Q: The target is a Planctomycetota protein annotated "Signal peptide prediction", possibly just one domain of it: MRIIRYLWASPYTALGCLVGATALATGGSGKLVDGVWEFHGGAAVRFLNRLPLPNVAAITLGHSVIGRTAQALEDTRSHERVHVRQFERWGFFMGPAYLGCSVVLWLRGRDYYRDNPFEREAYAKQ

The starting nanobody, numbered sequentially, is: QVQLQESGGGLVQTGGSLRLSCKASGRDFKYYGMAWSRQAPGKQREFVASISSSKGYPYYSGSVKGRFTVSRDNAKETVYLQMNDLKPEDSAVYYCAATFGHYNYEDLNFFDYWGRGTQVTVSS

Folding the sequences together gives this model.
């Protein structure tokens, strides 16, 4: 059961771990927390700054989470674990599904982050 | 959209204490990160303290750490700033601010909603 979930989400986990490796190489840190790799600091902060929401504290990629600081990772852990479960359900399609929802919301003049169904679920279940 | 109303400011002597309150009106208060800033005459707006969304982790500027305590009561939709051991340099208008979601709560540029402010004056 769990190995299938890891394999289904693994393209995103691989991307997250690549970002995590750059954090480790540039003075950041990483650790495994309840089956999820958490990385912070170093080049990971620059990665976060390039996102459409540059003020975000953390982001989930499969079974990995990239945060600005260790405290950001701790403070957001429950929220980001909902996203981990979303990656387990949607697998490869999580990226297109999330972005597609945000594009539709943006085109309709809505808040493409706050109103995104994936974010609404994460805030509701965190 | 959320509206913020600060209260609790006033005149206090050096070494005294005040507790500021910021009542939020709107929905989903627990999902907002909250901050306190201050601005003295002729100075730039300065970060004082913030508290993350939900159960709340506090952040403090170096100048107030150990003297001020930020807290939140989600049921009352209110954030508090307990200010102890007040000094004349703490005199300023104190503003409450809010932002939705999980952000860098020490950067005031990312707070979308602001209150009108409450004056704190610390006499020598």
């Amino acid at each position: 059961m769990r190995i299938i979930r890891y394999l289904w989400a693994s393209p995103y986990t691989a991307l997250g771990c690549l970002v995590g490796a750059t954090a480790l190489a540039t003075g950041g840190s990483g650790k495994l927390v309840d089956g999820v790799w958490e990385f912070h600091g170093g080049a990971a902060v620059r990665f976060l700054n390039r996102l459409p929401l540059p003020n975000v504290a953390a982001i989930t990629l499969g079974h990995s989470v990239i945060g600005r600081t260790a405290q950001a990772l701790e403070d957001t852990r429950s929220h980001e674990r909902v996203h981990v479960r979303q990656f387990e359900r949607w697998g490869f399609f999580m990226g297109p599904a999330y972005l597609g929802c945000s594009v539709v919301l943006w085109l309709r003049g809505r808040d493409y982050y706050r109103d995104n169904p994936f974010e609404r679920e994460a805030y509701a279940k965190q | 959209q959320v509206q913020l109303q600060e209260s609790g400011g006033g005149l206090v002597q050096t070494g005294g204490s005040l507790r500021l309150s910021c009542k939020a009106s709107g929905r989903d208060f627990k999902y907002y990160g909250m901050a306190w800033s201050r601005q003295a005459p002729g100075k730039q707006r300065e970060f004082v303290a913030s508290i993350s969304s939900s159960k709340g982790y506090p952040y403090y500027s170096g100048s107030v750490k150990g003297r001020f305590t930020v807290s939140r009561d989600n049921a009352k939709e209110t954030v508090y700033l307990q200010m102890n051991d007040l000094k004349p340099e703490d005199s300023a208008v104190y503003y409450c601010a809010a932002t939705f979601g999980h952000y860098n709560y020490e950067d005031l540029n990312f707070f979308d909603y602001w209150g009108r402010g409450t004056q704190v004056t610390v006499s020598s």

A: All structures and changes in binding here are computed predictions, not measurements.

Q: What comes of the first trial, tyrosine in place of the binder's Phe111 in CDR3?

A: It is predicted to weaken binding, so the starting design stays. Phe111 has no stable target contact, and the variant cannot be placed reliably, leaving the loss unexplained.

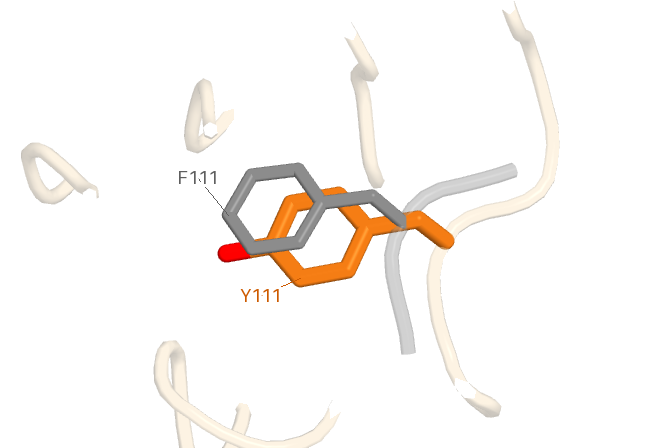
Tyrosine in place of Phe111, with the old side chain gray and the new orange; target residues, blue in close-ups, are too distant to appear. Each close-up shows one of several predicted models, with close polar atoms joined by dashes; only those that persist from model to model count as bonds in the text.

Q: And phenylalanine in place of Tyr103, also in CDR3?

A: Predicted affinity is higher, making this the best design so far. The ring still rests against the target's Asn55 and Val56 and now meets its Tyr113 too. Removing the hydroxyl may suit this partly hydrophobic patch.

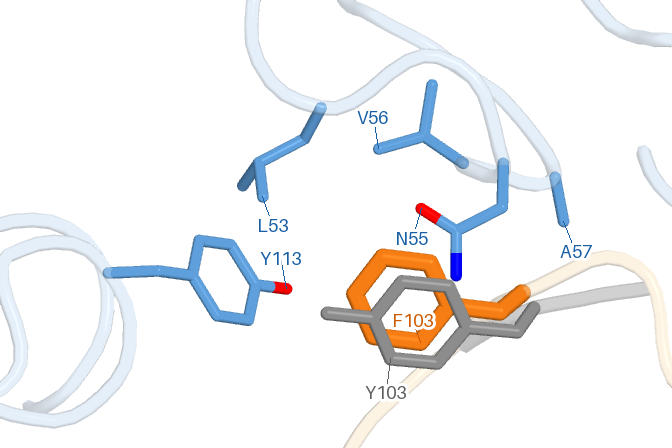
Phenylalanine in place of Tyr103, with target Asn55, Val56 and Tyr113.

Q: What about asparagine in place of Tyr31 in CDR1, with aspartate in place of Phe100 in CDR3?

A: The pair is a far poorer predicted binder and is dropped. Tyr31 lies against the target's Tyr123 and hydrogen-bonds to its backbone, while Phe100 contacts target Tyr113, Arg114 and Tyr123. The variant has no reliable pose. Losing both rings probably removes important packing, but their effects cannot be separated.

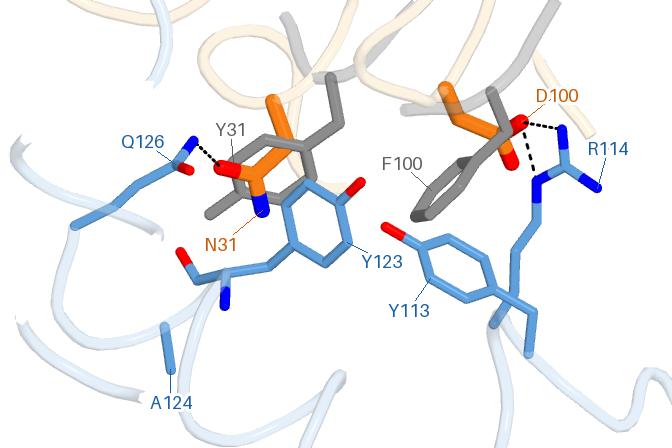
Asparagine in place of Tyr31 and aspartate in place of Phe100, with target Tyr113, Arg114 and Tyr123.

Q: How does isoleucine in place of Leu108, in CDR3, fare?

A: It is superior by the score and is kept. Neither side chain consistently touches the target, so contacts do not explain the gain.

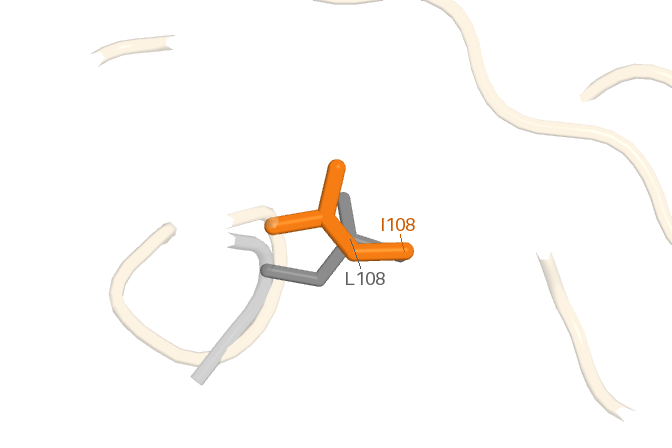
Isoleucine in place of Leu108, with no target residue near enough to draw.

Q: And alanine in place of Pro58 in CDR2, with arginine in place of Asn109 in CDR3?

A: Together they are expected to enhance affinity, and both carry forward. Neither position has a lasting target contact before or after. However, the binder's Lys55 gains hydrogen bonds to the backbone of target Glu74 and, through its own backbone, to target Asp75. CDR2 may settle differently, though neither mutation can be credited alone.

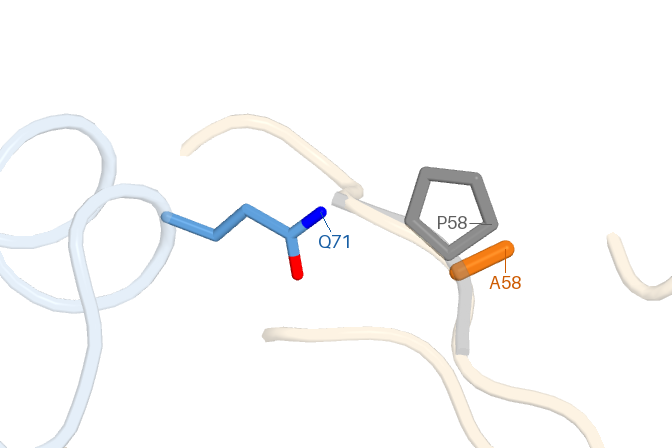
Alanine in place of Pro58, with target Gln71.

Q: What does serine in place of Phe100 do?

A: Predicted affinity is much lower, so phenylalanine stays. Its ring sits against the target's Arg114 and Tyr123, whereas serine only grazes Tyr123. The binder's Asp28 and Tyr32 lose their salt bridge and hydrogen bond to Arg114, and Tyr31 loses its packing on Tyr123. New contacts from binder Thr99 and Phe103 evidently do not compensate, suggesting that the ring supports this whole patch.

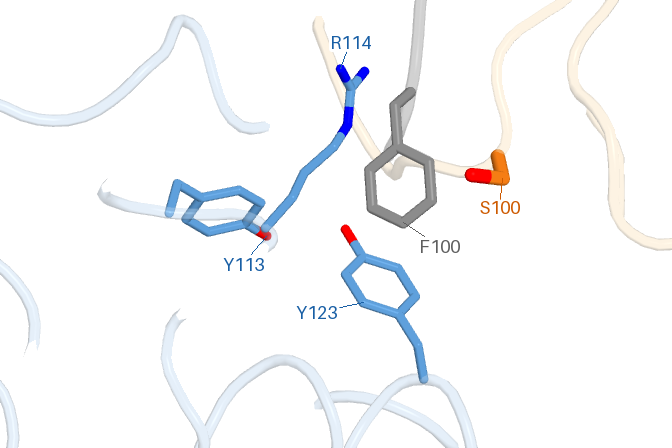
Serine in place of Phe100, with target Tyr113, Arg114 and Tyr123.

Q: What about tyrosine in place of Phe103, with glutamate in place of Asp112, both in CDR3?

A: This is inferior by the score, and neither is kept. Position 103 retains target Asn55 and Val56 but loses Tyr113, reversing the earlier gain. Binder Asp112 has no stable contact, while the longer glutamate approaches the target's Asp111, a like charge. Either could contribute.

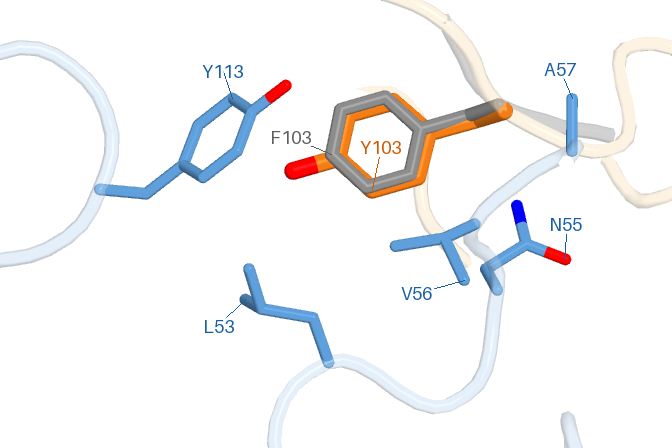
Tyrosine in place of Phe103, with target Asn55, Val56 and Tyr113.

Q: And proline in place of Gly101, in CDR3?

A: It is expected to reduce affinity sharply and is discarded. Glycine just brushes the target's Tyr123, and the variant has no dependable pose. Proline restricts the backbone, which may distort the loop between binder Phe100 and His102.

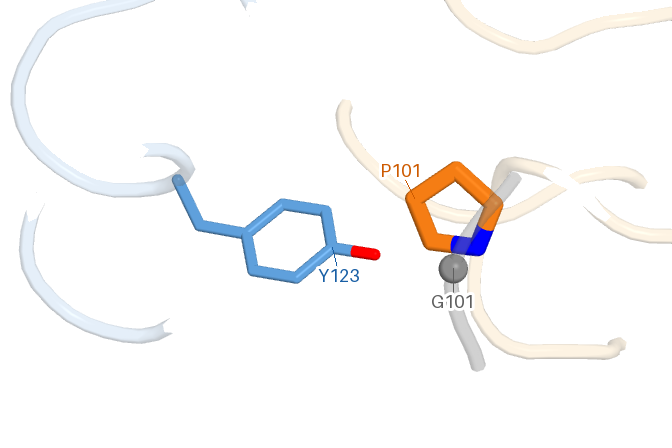
Proline in place of Gly101, with target Tyr123.

Q: How does isoleucine in place of neighboring His102 compare?

A: It is a poorer predicted binder, so histidine stays. Isoleucine preserves the packing on target Thr76, His79 and Tyr123, and the backbone hydrogen bond to Tyr123. It loses the hydrogen bond to target Gln126 and the backbone pairing with target Ala57, although binder Ser54 gains a bond to target Asp75. This site seems to reward polarity as well as bulk.

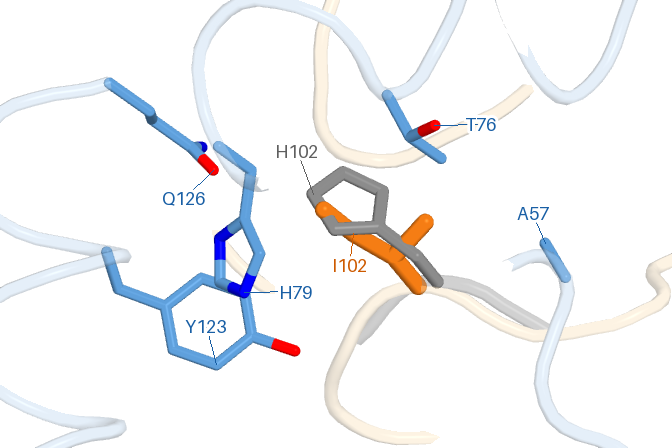
Isoleucine in place of His102, with target Ala57, Thr76, His79, Tyr123 and Gln126.

Q: What follows from phenylalanine in place of Ser53, in CDR2?

A: The mutation is predicted to strengthen binding and joins the best design so far. Serine has no regular contact, but the larger ring reaches the target's Tyr123. That aromatic packing apparently outweighs binder Lys55 losing its hydrogen bond to the backbone of target Glu74.

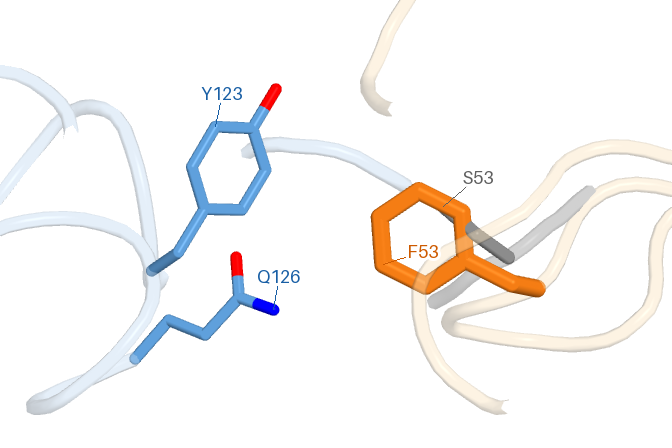
Phenylalanine in place of Ser53, with target Tyr123 and Gln126.

Q: What about leucine in place of Tyr59 in CDR2, plus isoleucine in place of Thr99, tyrosine in place of Phe111 and glutamate in place of Asp112 in CDR3?

A: The combination is a better predicted binder, and all four carry forward. Position 59 skims target Gln71 before and after, Ile99 newly grazes target Asn55, and positions 111 and 112 make no stable contact. Binder Lys55 nears the like-charged target Arg77, and binder Asn104 loses one hydrogen bond to Asn55. None of this explains the gain. Tyr111 and Glu112 both appear in earlier losing trials, so their effects may depend on context.

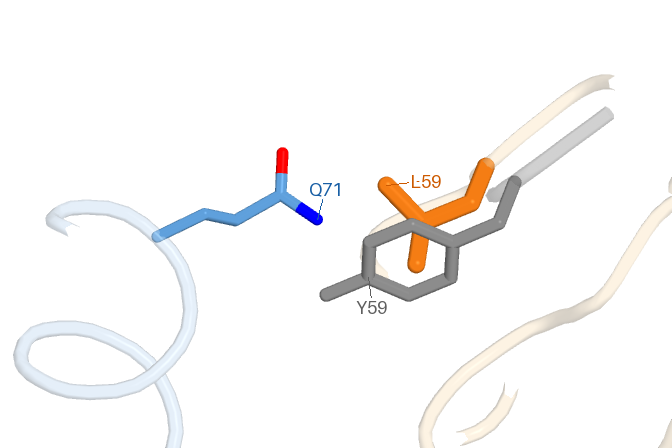
Leucine in place of Tyr59, with target Gln71.

Q: And aspartate in place of Tyr32, in CDR1?

A: Predicted affinity is far lower, so it is rejected. Tyrosine hydrogen-bonds to the target's Arg114, and the variant cannot be positioned with confidence. Aspartate offers the opposite charge to arginine but may be too short to stand in for tyrosine.

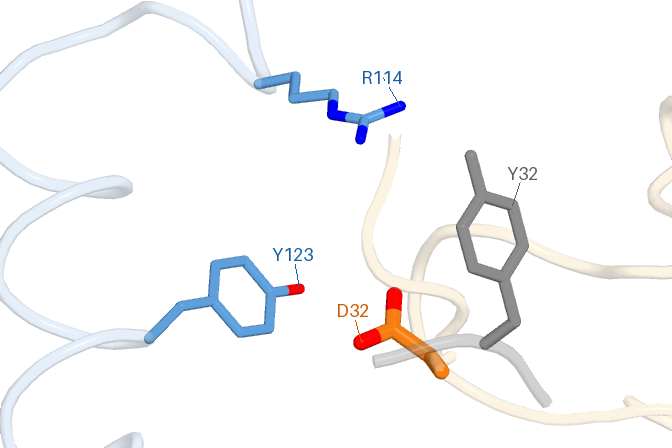
Aspartate in place of Tyr32, laid onto the earlier design's pose, with target Arg114 and Tyr123.

Q: What about asparagine in place of Tyr32?

A: This is predicted to weaken binding greatly, and tyrosine remains. Asparagine misses target Arg114 and only brushes target Tyr123 and Gln126. Binder Phe53 loses its packing on Tyr123, while binder Ser54 gains a bond to target Asp75 and Lys55 moves away from target Arg77. With both short replacements faring badly, tyrosine's reach and ring probably matter.

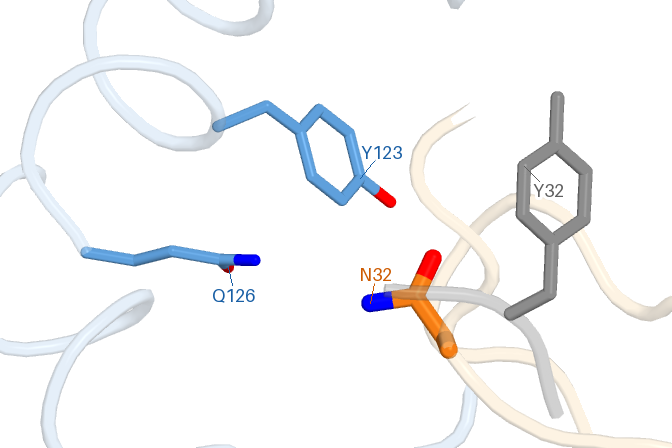
Asparagine in place of Tyr32, with the old binder laid onto the new pose, beside target Tyr123 and Gln126.

Q: How does aspartate in place of Ile99 do?

A: It is far inferior by the score and is not kept. Isoleucine makes only marginal contact with target Asn55, and the variant has no trustworthy pose. Both threonine and isoleucine are tolerated here, so a charge may disturb the base of CDR3.

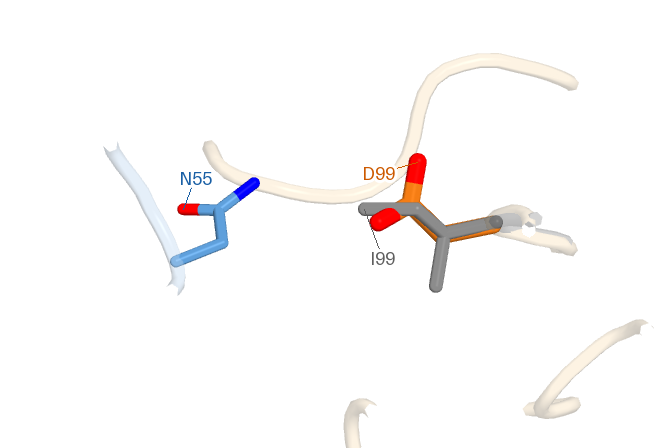
Aspartate in place of Ile99, with target Asn55.

Q: And aspartate in place of Phe100, valine in place of Phe103, tyrosine in place of Asn104 and serine in place of Phe110, all in CDR3?

A: The result is a much poorer predicted binder and is set aside. The three original rings cover the target's Pro54, Asn55, Val56, Tyr113, Arg114 and Tyr123, while Asn104 pairs backbones with Asn55 and touches target Arg68. No reliable pose emerges. Lost aromatic packing is a likely cause, but no single mutation can be blamed.

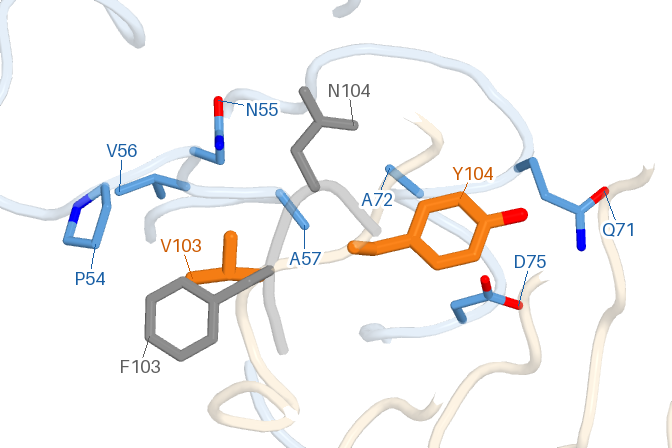
Valine in place of Phe103 and tyrosine in place of Asn104, with target Pro54, Asn55, Val56 and Ala57.

Q: What does phenylalanine in place of Tyr31 do?

A: Predicted affinity is essentially unchanged, so the best design so far stands. Either ring only skims target Tyr123 and Gln126, suggesting that the hydroxyl adds little in this design. Binder Lys55 also moves away from target Arg77, without evident benefit.

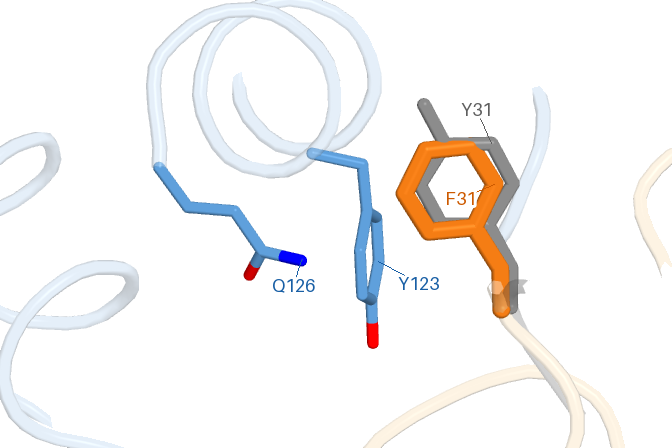
Phenylalanine in place of Tyr31, with target Tyr123 and Gln126.

Q: Which design is best overall?

A: The one from the eleventh trial, a far better predicted binder than the start, with a confidently modelled interface. It carries Phe53, Ala58, Leu59, Ile99, Phe103, Ile108, Arg109, Tyr111 and Glu112: QVQLQESGGGLVQTGGSLRLSCKASGRDFKYYGMAWSRQAPGKQREFVASISFSKGYALYSGSVKGRFTVSRDNAKETVYLQMNDLKPEDSAVYYCAAIFGHFNYEDIRFYEYWGRGTQVTVSS

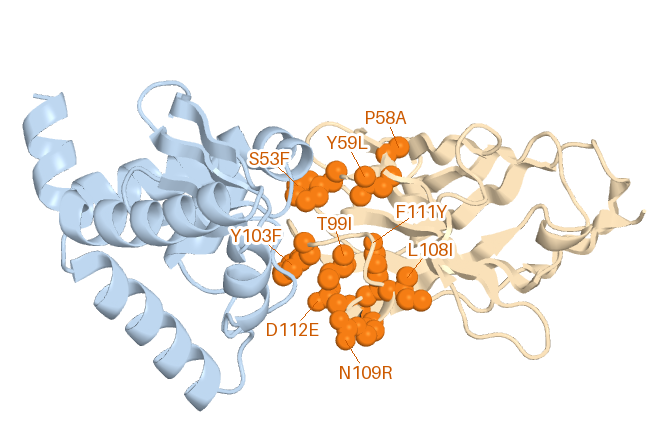
The final complex, target pale blue and binder pale orange, with side chains that differ from the start as orange spheres.

Q: What does this target want from a binder?

A: The predictions favor aromatic packing supported by hydrogen bonds. Binder Phe100 and Phe53 meet target Tyr123, while Phe100, the long Tyr32 and acidic Asp28 engage target Arg114. Position 102 suits histidine, which both packs and hydrogen-bonds, and position 103 prefers phenylalanine to tyrosine against target Asn55, Val56 and Tyr113.

Binder Asn104 and Phe110 also hold the loop around target Asn55, and binder Ser52, Ser54, Lys55 and Tyr57 supply polar contacts to target Glu74 and Asp75, though none of these is tested alone.

The predictions argue against short polar side chains at binder positions 32 and 100, aspartate at 99, proline at 101 and isoleucine at 102.